# Nanobody mutations at an interface with type III pantothenate kinase

The target is type III pantothenate kinase from Bacillaceae.

Target sequence: MLLAMDIGNTTISTGLYRDQKRVFEWVIQTDYDKTVDEYGVLLGQLFMMNGQLIDEVTDVMVSSVVPPLDDPIRRMFIRYFKVDPVFVGPGVKTGLNILADNPREVGSDRISNAVGALAVYEAPFIIVDFGTATTFCYVNESRQYAGGVIAPGMGIAMEALYDKASKLPKIDLAGTETVIGRNTTEAMRSGYLYGYVGQVEGIVGRINHEIGTSATVIATGEHAELLADYSRVIDHVHPHLTLDGLHVLHSKQQQ

Starting nanobody, numbered sequentially along its chain: QVQLQESGGGLVQAGGSLRVSCAASGRTSSIIVMAWFRQAPGKEREFLAAMTRGGITAYGDSVRGRFTISRDYAKNSVDLQLDGLRPEDTAVYYCAALVLDEDDEGRFFVDYWGQGTQVTVSS

The predicted pose of the binder on its target:
Amino acid sequence: MLLAMDIGNTTISTGLYRDQKRVFEWVIQTDYDKTVDEYGVLLGQLFMMNGQLIDEVTDVMVSSVVPPLDDPIRRMFIRYFKVDPVFVGPGVKTGLNILADNPREVGSDRISNAVGALAVYEAPFIIVDFGTATTFCYVNESRQYAGGVIAPGMGIAMEALYDKASKLPKIDLAGTETVIGRNTTEAMRSGYLYGYVGQVEGIVGRINHEIGTSATVIATGEHAELLADYSRVIDHVHPHLTLDGLHVLHSKQQQ
Amino acid sequence: QVQLQESGGGLVQAGGSLRVSCAASGRTSSIIVMAWFRQAPGKEREFLAAMTRGGITAYGDSVRGRFTISRDYAKNSVDLQLDGLRPEDTAVYYCAALVLDEDDEGRFFVDYWGQGTQVTVSS
Repeated sequence: MLLAMDIGNTTISTGLYRDQKRVFEWVIQTDYDKTVDEYGVLLGQLFMMNGQLIDEVTDVMVSSVVPPLDDPIRRMFIRYFKVDPVFVGPGVKTGLNILADNPREVGSDRISNAVGALAVYEAPFIIVDFGTATTFCYVNESRQYAGGVIAPGMGIAMEALYDKASKLPKIDLAGTETVIGRNTTEAMRSGYLYGYVGQVEGIVGRINHEIGTSATVIATGEHAELLADYSRVIDHVHPHLTLDGLHVLHSKQQQ
Repeated sequence: QVQLQESGGGLVQAGGSLRVSCAASGRTSSIIVMAWFRQAPGKEREFLAAMTRGGITAYGDSVRGRFTISRDYAKNSVDLQLDGLRPEDTAVYYCAALVLDEDDEGRFFVDYWGQGTQVTVSS
């Protein structure tokens, strides 16, 4: 069984893969202060409480954009799972041509998303990932990672508004039937929903203009389903794309 | 070194109830989660229920509401009450424990299994 782990700045996502299929997934908060033993016990409990067995894990693939956690998480897997994890980075076969000025600057999560998407969808495409940041990754018709866009994530933006505005309530992203709100809650909900949909549409539109064609748009990350319901440009929602990408990367190492 | 012994299996009529028990011995202070699984002939092992050392419980989807996991502190055992039994519940019922062990290199996990107890539900 493969364990795939996506260490993000806000959350750590884990997927278990058996017989080429994701059989389990869960999400925990990213905790920069948690020790090797605290992560080990947490994962051990999560395994057994979901009926999964530690000793059935034979391989671990990790995407990390949080360097301070790399060593603790590696030591945790070696110690508690007796598996030396493979971290996506130099020396890992990706099959992905990266056209960026410095390919090493492209985060392992974006590499994993591109690899996962190339296994399922026809290039060219744009991957929109609604994480801590909202990222747009363009893969061209030659199946090359050609660059992207990084914007503040929805969670960061909504939290910043709540923290800085003394009179505004804390609200969640949700659907609405009208644009013009008649009270503060309705106005904020509308601004979040249509603002973030508008950001996606505006950025995708500019990418399509620059490349001279319309790329397929694949959305992943938090609220992707909701935003896709209100978007005219999102063609597919692919939950767990980063984890599926790690599974594909693992398969490439077995060749 | 942990040893698990299941008991309480047997034959029961459909709609009936049964209680299976898992007694733990050896270094039981190292157990962090105890769980129940079952396996019918020709089928994959199925998760039924688990309990942490602190008493937090979880259940598999197929048995939620019919089975209840509990701890007997006097016997140092974890029991599974099986209610509303059906012929498809016929299986060998296994106790498992996630144990935190330690060697010169540090801490690590070990899974321990009982030998199983047969539960047979007649139609």

All structures and outcomes described here are computed predictions, and none has been measured experimentally.

## CDR3 beside the target's D55

The first mutant carries D111G, in the binder's CDR3 loop. The original aspartate lies close to the target's D55, putting two negative charges together.

The mutant is superior to the starting design by the score, and D111G is carried forward. G111 makes no lasting contact, but the binder's D103 and E105 gain salt bridges with the target's R79, and the backbone of G106 hydrogen-bonds to that same arginine. The binder's A35 and F37 lose their packing against the target's M48. Relief of charge repulsion is a likely reason for the gain, and a flexible glycine may also let the loop settle toward R79.

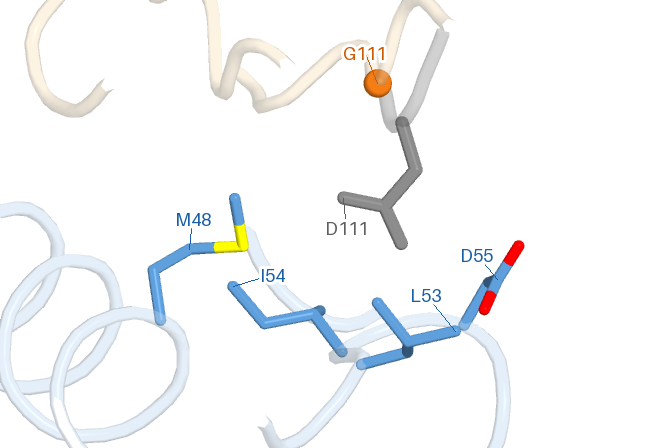
D111G is shown with the old side chain in gray, the new residue in orange, and the target's M48, L53, I54 and D55 in blue. Each close-up shows one of several predicted models, with close polar atoms joined by dashes; the description keeps to bonds found in a majority of the models.

## The loops facing the target's M49 and R79

V33T/E105Q alters two loops at once. In CDR1, V33 rests against the target's Q45 and M48, while E105 in CDR3 pairs with the target's R79.

Predicted binding is much weaker than for the best design so far, and both mutations are dropped. The binder can no longer be placed reliably on the target. Threonine brings a hydroxyl to a largely nonpolar contact and glutamine removes a charge, so either or both could be responsible.

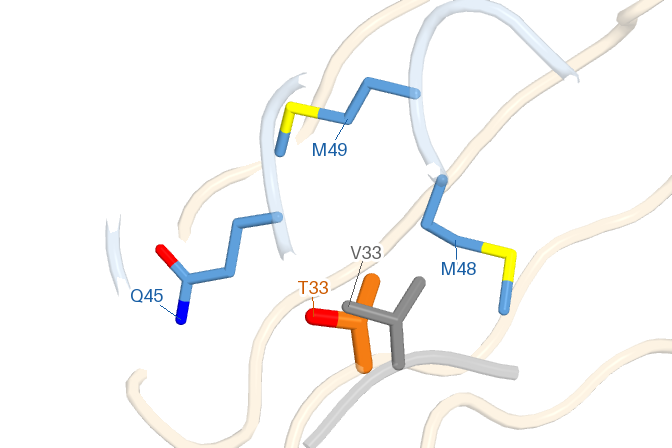
V33T is shown with the target's Q45, M48 and M49.

A58N lies in CDR2, where the alanine's methyl group touches the target's M49.

The modelled interface improves, and the mutation joins D111G in the best design so far. N58 forms hydrogen bonds with the target's N50 and the backbone of M49. The longer side chain probably reaches this end of the target helix more fully than alanine can.

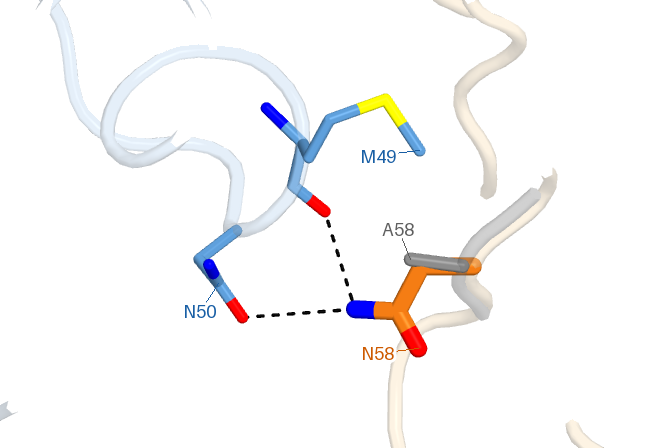
A58N appears beside the target's M49 and N50.

D103N replaces a CDR3 aspartate that forms a salt bridge with the target's R79.

Predicted binding is essentially unchanged, so D103 stays. The asparagine, similar in shape but neutral, has no persistent contact with the target. This salt bridge seems to add little, perhaps because the binder's E105 and G106 also engage R79, and because exposed charges are already well satisfied by water.

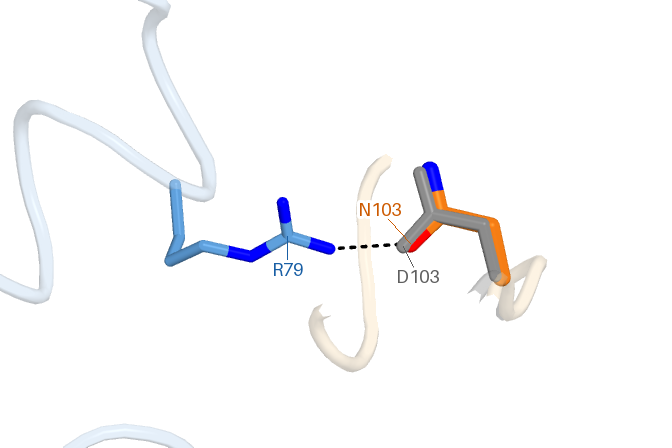
D103N is drawn with the target's R79.

V33I/N58F enlarges two side chains around the target's M49. V33 touches that methionine along with Q45 and M48, and N58 hydrogen-bonds to its backbone and to N50.

By the score, this mutant is far inferior, and it is set aside. Its placement is too uncertain for contacts to be read. Crowding around M49 is plausible, particularly from a phenyl ring, but the effects of the two mutations cannot be separated.

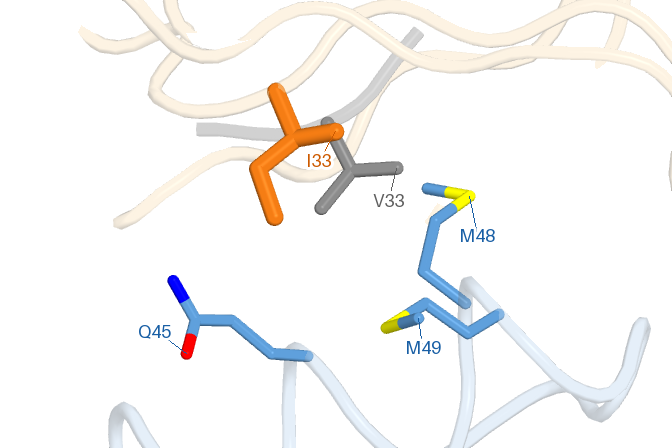
V33I is shown with the target's Q45, M48 and M49.

M51W puts tryptophan at a CDR2 position where methionine only grazes the target's M49.

The modelled interface deteriorates sharply, and M51 is retained. No dependable binding arrangement emerges, and the faint original contact does not explain so large a loss. This position commonly points into the body of a nanobody, so a bulky ring might distort CDR2 and displace its neighbors.

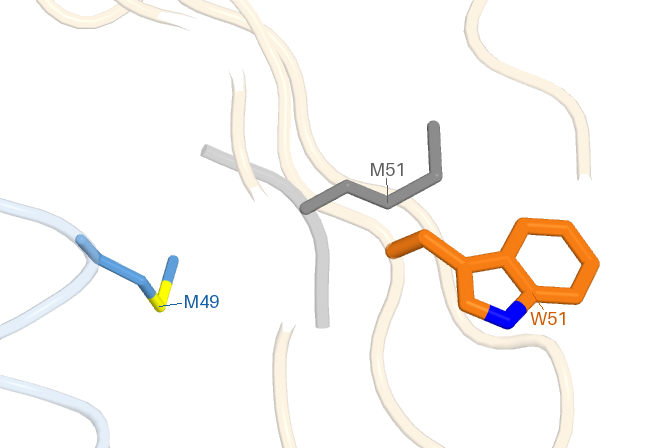
M51W appears with the target's M49.

## Packing along the target helix from G40 to M49

F109W changes a CDR3 phenylalanine that lies against the target's G40, V41, G44, I54 and Y80. Having no side chains, the two glycines leave an open patch on the helix.

The mutant is about level with the best design so far, which keeps F109. W109 preserves those contacts and adds a hydrogen bond to the backbone of G40. Elsewhere, the binder's I32, L98 and F108 gain packing against the target's Q45, I54 and K82, respectively. The site evidently has room for a larger ring, but the added contacts do not translate into a predicted advantage.

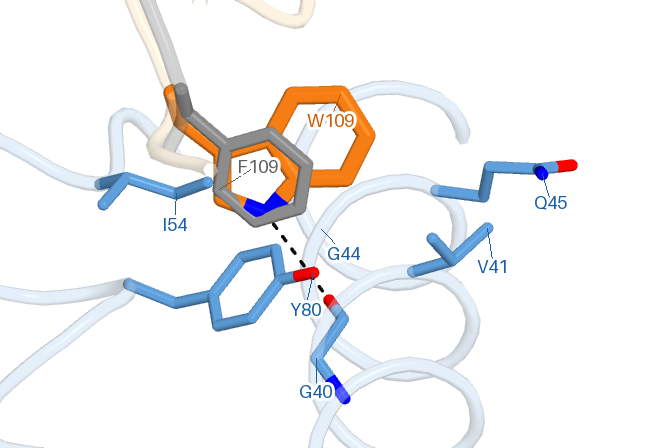
F109W is drawn among the target's G40, V41, G44, Q45, I54 and Y80.

A50V adds two methyl groups to a CDR2 alanine that sits against the target's M49.

Predicted binding becomes far weaker, so A50 remains. The prediction yields no trustworthy complex. A likely explanation is that the small alanine leaves space for the target's methionine, and a branched valine intrudes on it.

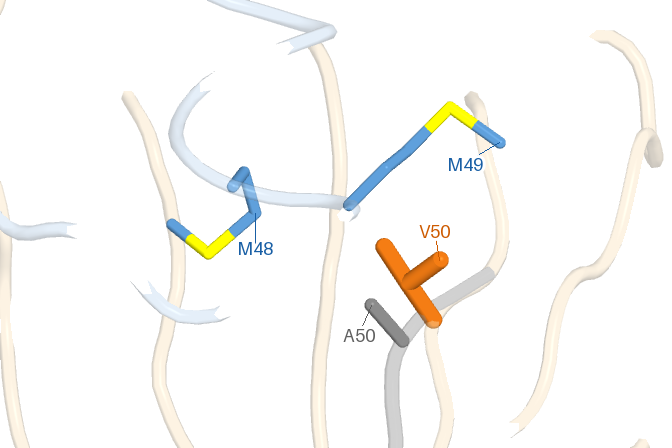
A50V is shown beside the target's M48 and M49.

## CDR2 and CDR3 around the target's Q45, R79 and Y80

T52N/R107P combines a CDR2 mutation with one in CDR3. At this stage T52 contacts the target's M49, and R107 leans on the target's Y80.

The pair is superior by the score, and both mutations are carried forward. N52 hydrogen-bonds to the target's Q45. P107 lies against the target's D37 and Y80 and makes a backbone hydrogen bond to R79, while the binder's L100 loses contact with Y80. The amide offers Q45 a polar partner, and proline may steady the loop by restricting its backbone, but neither mutation can be credited alone.

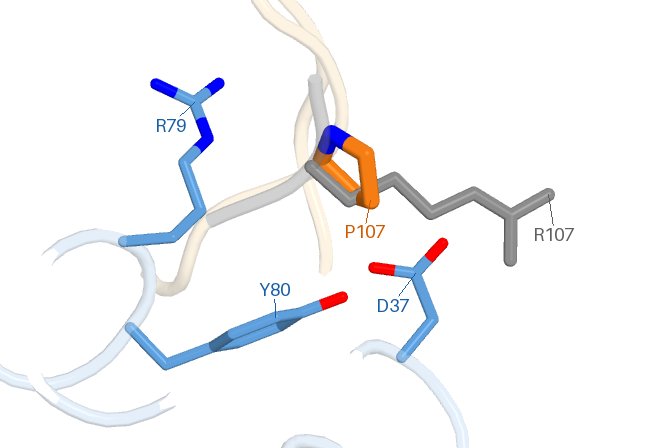
R107P appears with the target's D37, R79 and Y80.

In T57F/F108Y, the original CDR2 threonine only brushes the target's M49, and the CDR3 phenylalanine rests on the target's R79.

The modelled interface neither improves nor deteriorates appreciably, and the pair is not adopted. F57 still makes only marginal contact with M49, and Y108 still rests on R79. Both positions seem peripheral enough to accept the extra atoms without putting them to use.

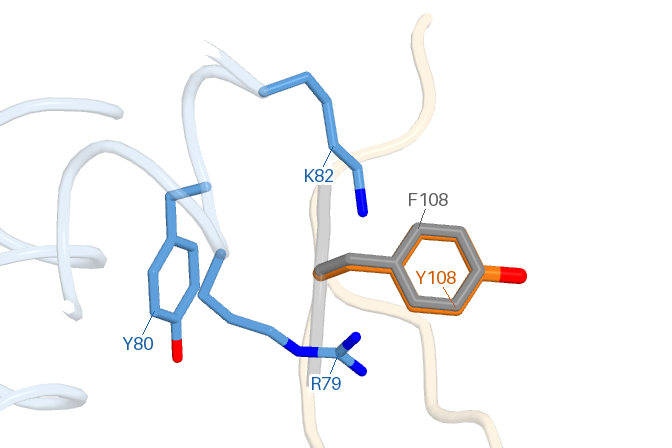
F108Y is drawn with the target's R79, Y80 and K82.

## CDR3 over the target's M48, L53 and I54

F109L/G111Y shrinks one CDR3 residue and enlarges another. F109 covers the target's G40, V41, G44, I54 and Y80, whereas G111 has no stable partner.

Predicted binding is stronger, and both mutations enter the best design so far. L109 keeps only the contacts with I54 and Y80. Y111 lies across the target's M48, L53 and I54 and hydrogen-bonds to the backbone of I54, while the binder's F108 leaves the target's R79. Tyrosine plausibly covers this hydrophobic patch without restoring the aspartate's charge repulsion. Leucine may make room for it, although neither mutation is tested alone.

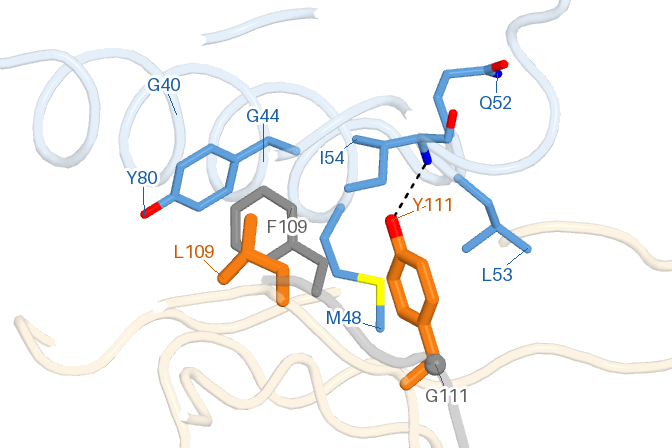
F109L/G111Y is shown with the target's G40, G44, M48, Q52, L53, I54 and Y80.

## Side chains around the target's M48 and M49

N58I exchanges a polar CDR2 side chain for a nonpolar one of similar size. N58 touches the target's M49 and hydrogen-bonds to its backbone and to N50.

By the score there is little difference, and N58 stays. I58 contacts M49 without either hydrogen bond, and the binder's Y111 gains contact with the target's D55. The earlier benefit of A58N may therefore owe as much to filling space as to hydrogen bonding, or nonpolar packing may compensate for the lost bonds.

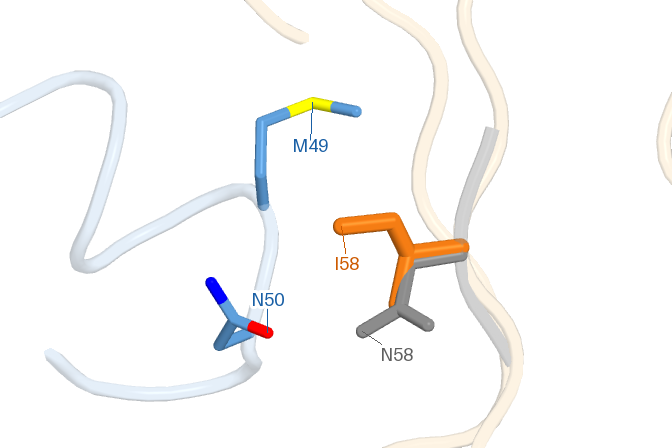
N58I appears beside the target's M49 and N50.

A50W substitutes tryptophan for the CDR2 alanine that meets the target's M49.

This mutant is far inferior to the best design so far by the score, and it is discarded. The binder finds no well-defined position on the target. Together with A50V, the result suggests a tight size limit at position 50, even for hydrophobic residues.

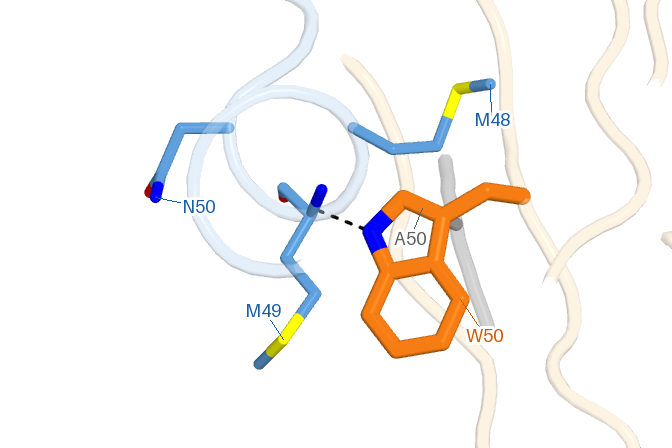
A50W is drawn with the target's M48, M49 and N50.

A96P sits at the base of CDR3, where alanine is only just within reach of the target's M48.

Predicted binding stays about the same, and A96 is kept. P96 does pack against M48, but that contact may be too minor to matter or may be offset by proline's constraint on the backbone.

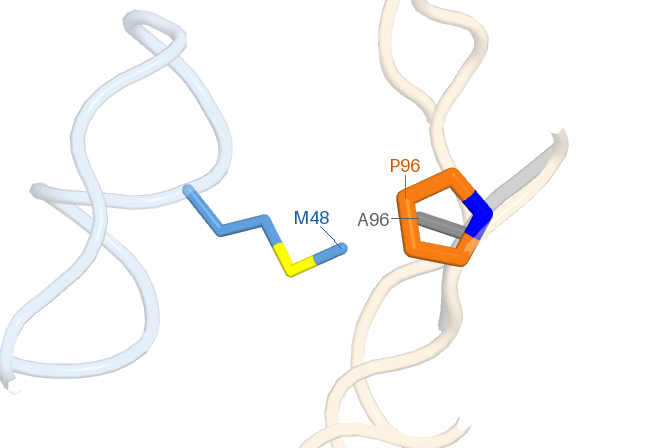
A96P is shown with the target's M48.

## The whole interface

The best design overall carries T52N/A58N/R107P/F109L/D111Y. It is far superior to the starting design by the score, and its interface is predicted with confidence.

Final sequence: QVQLQESGGGLVQAGGSLRVSCAASGRTSSIIVMAWFRQAPGKEREFLAAMNRGGITNYGDSVRGRFTISRDYAKNSVDLQLDGLRPEDTAVYYCAALVLDEDDEGPFLVYYWGQGTQVTVSS

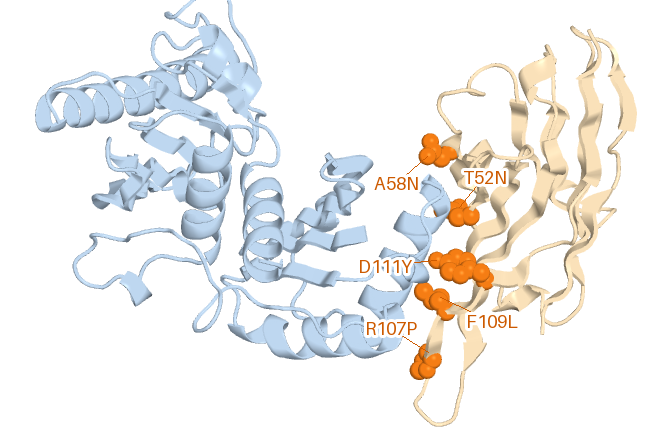
The final complex has the target in pale blue and the binder in pale orange, with side chains that differ from the start as orange spheres.

The predictions favor a binder that fits closely around the target's M48 and M49, using small residues at V33, A35 and A50 and a medium-sized one, asparagine or isoleucine, at 58. Alongside them, the binder's I32 meets Q45. The framework contributes too: F37 and F47 cover the target's G51, W113 meets L53, and R45 pairs with E56.

In CDR3, the favored combination is tyrosine at 111, over the target's M48, L53 and I54, with a hydrophobic residue such as leucine at 109, against I54 and Y80. The target's R79 is held by the binder's acidic D103 and E105 and the backbone of G106 and P107, though the charge at 103 appears dispensable. P107 is favored jointly with N52, whose hydrogen bond to Q45 is not among the final contacts.

The predictions argue against a negative charge at 111, larger side chains at 50, tryptophan at 51, and the pairs V33T/E105Q and V33I/N58F. They favor covering the target's hydrophobic patch while leaving room for M49, and they do not reward extra contacts for their own sake.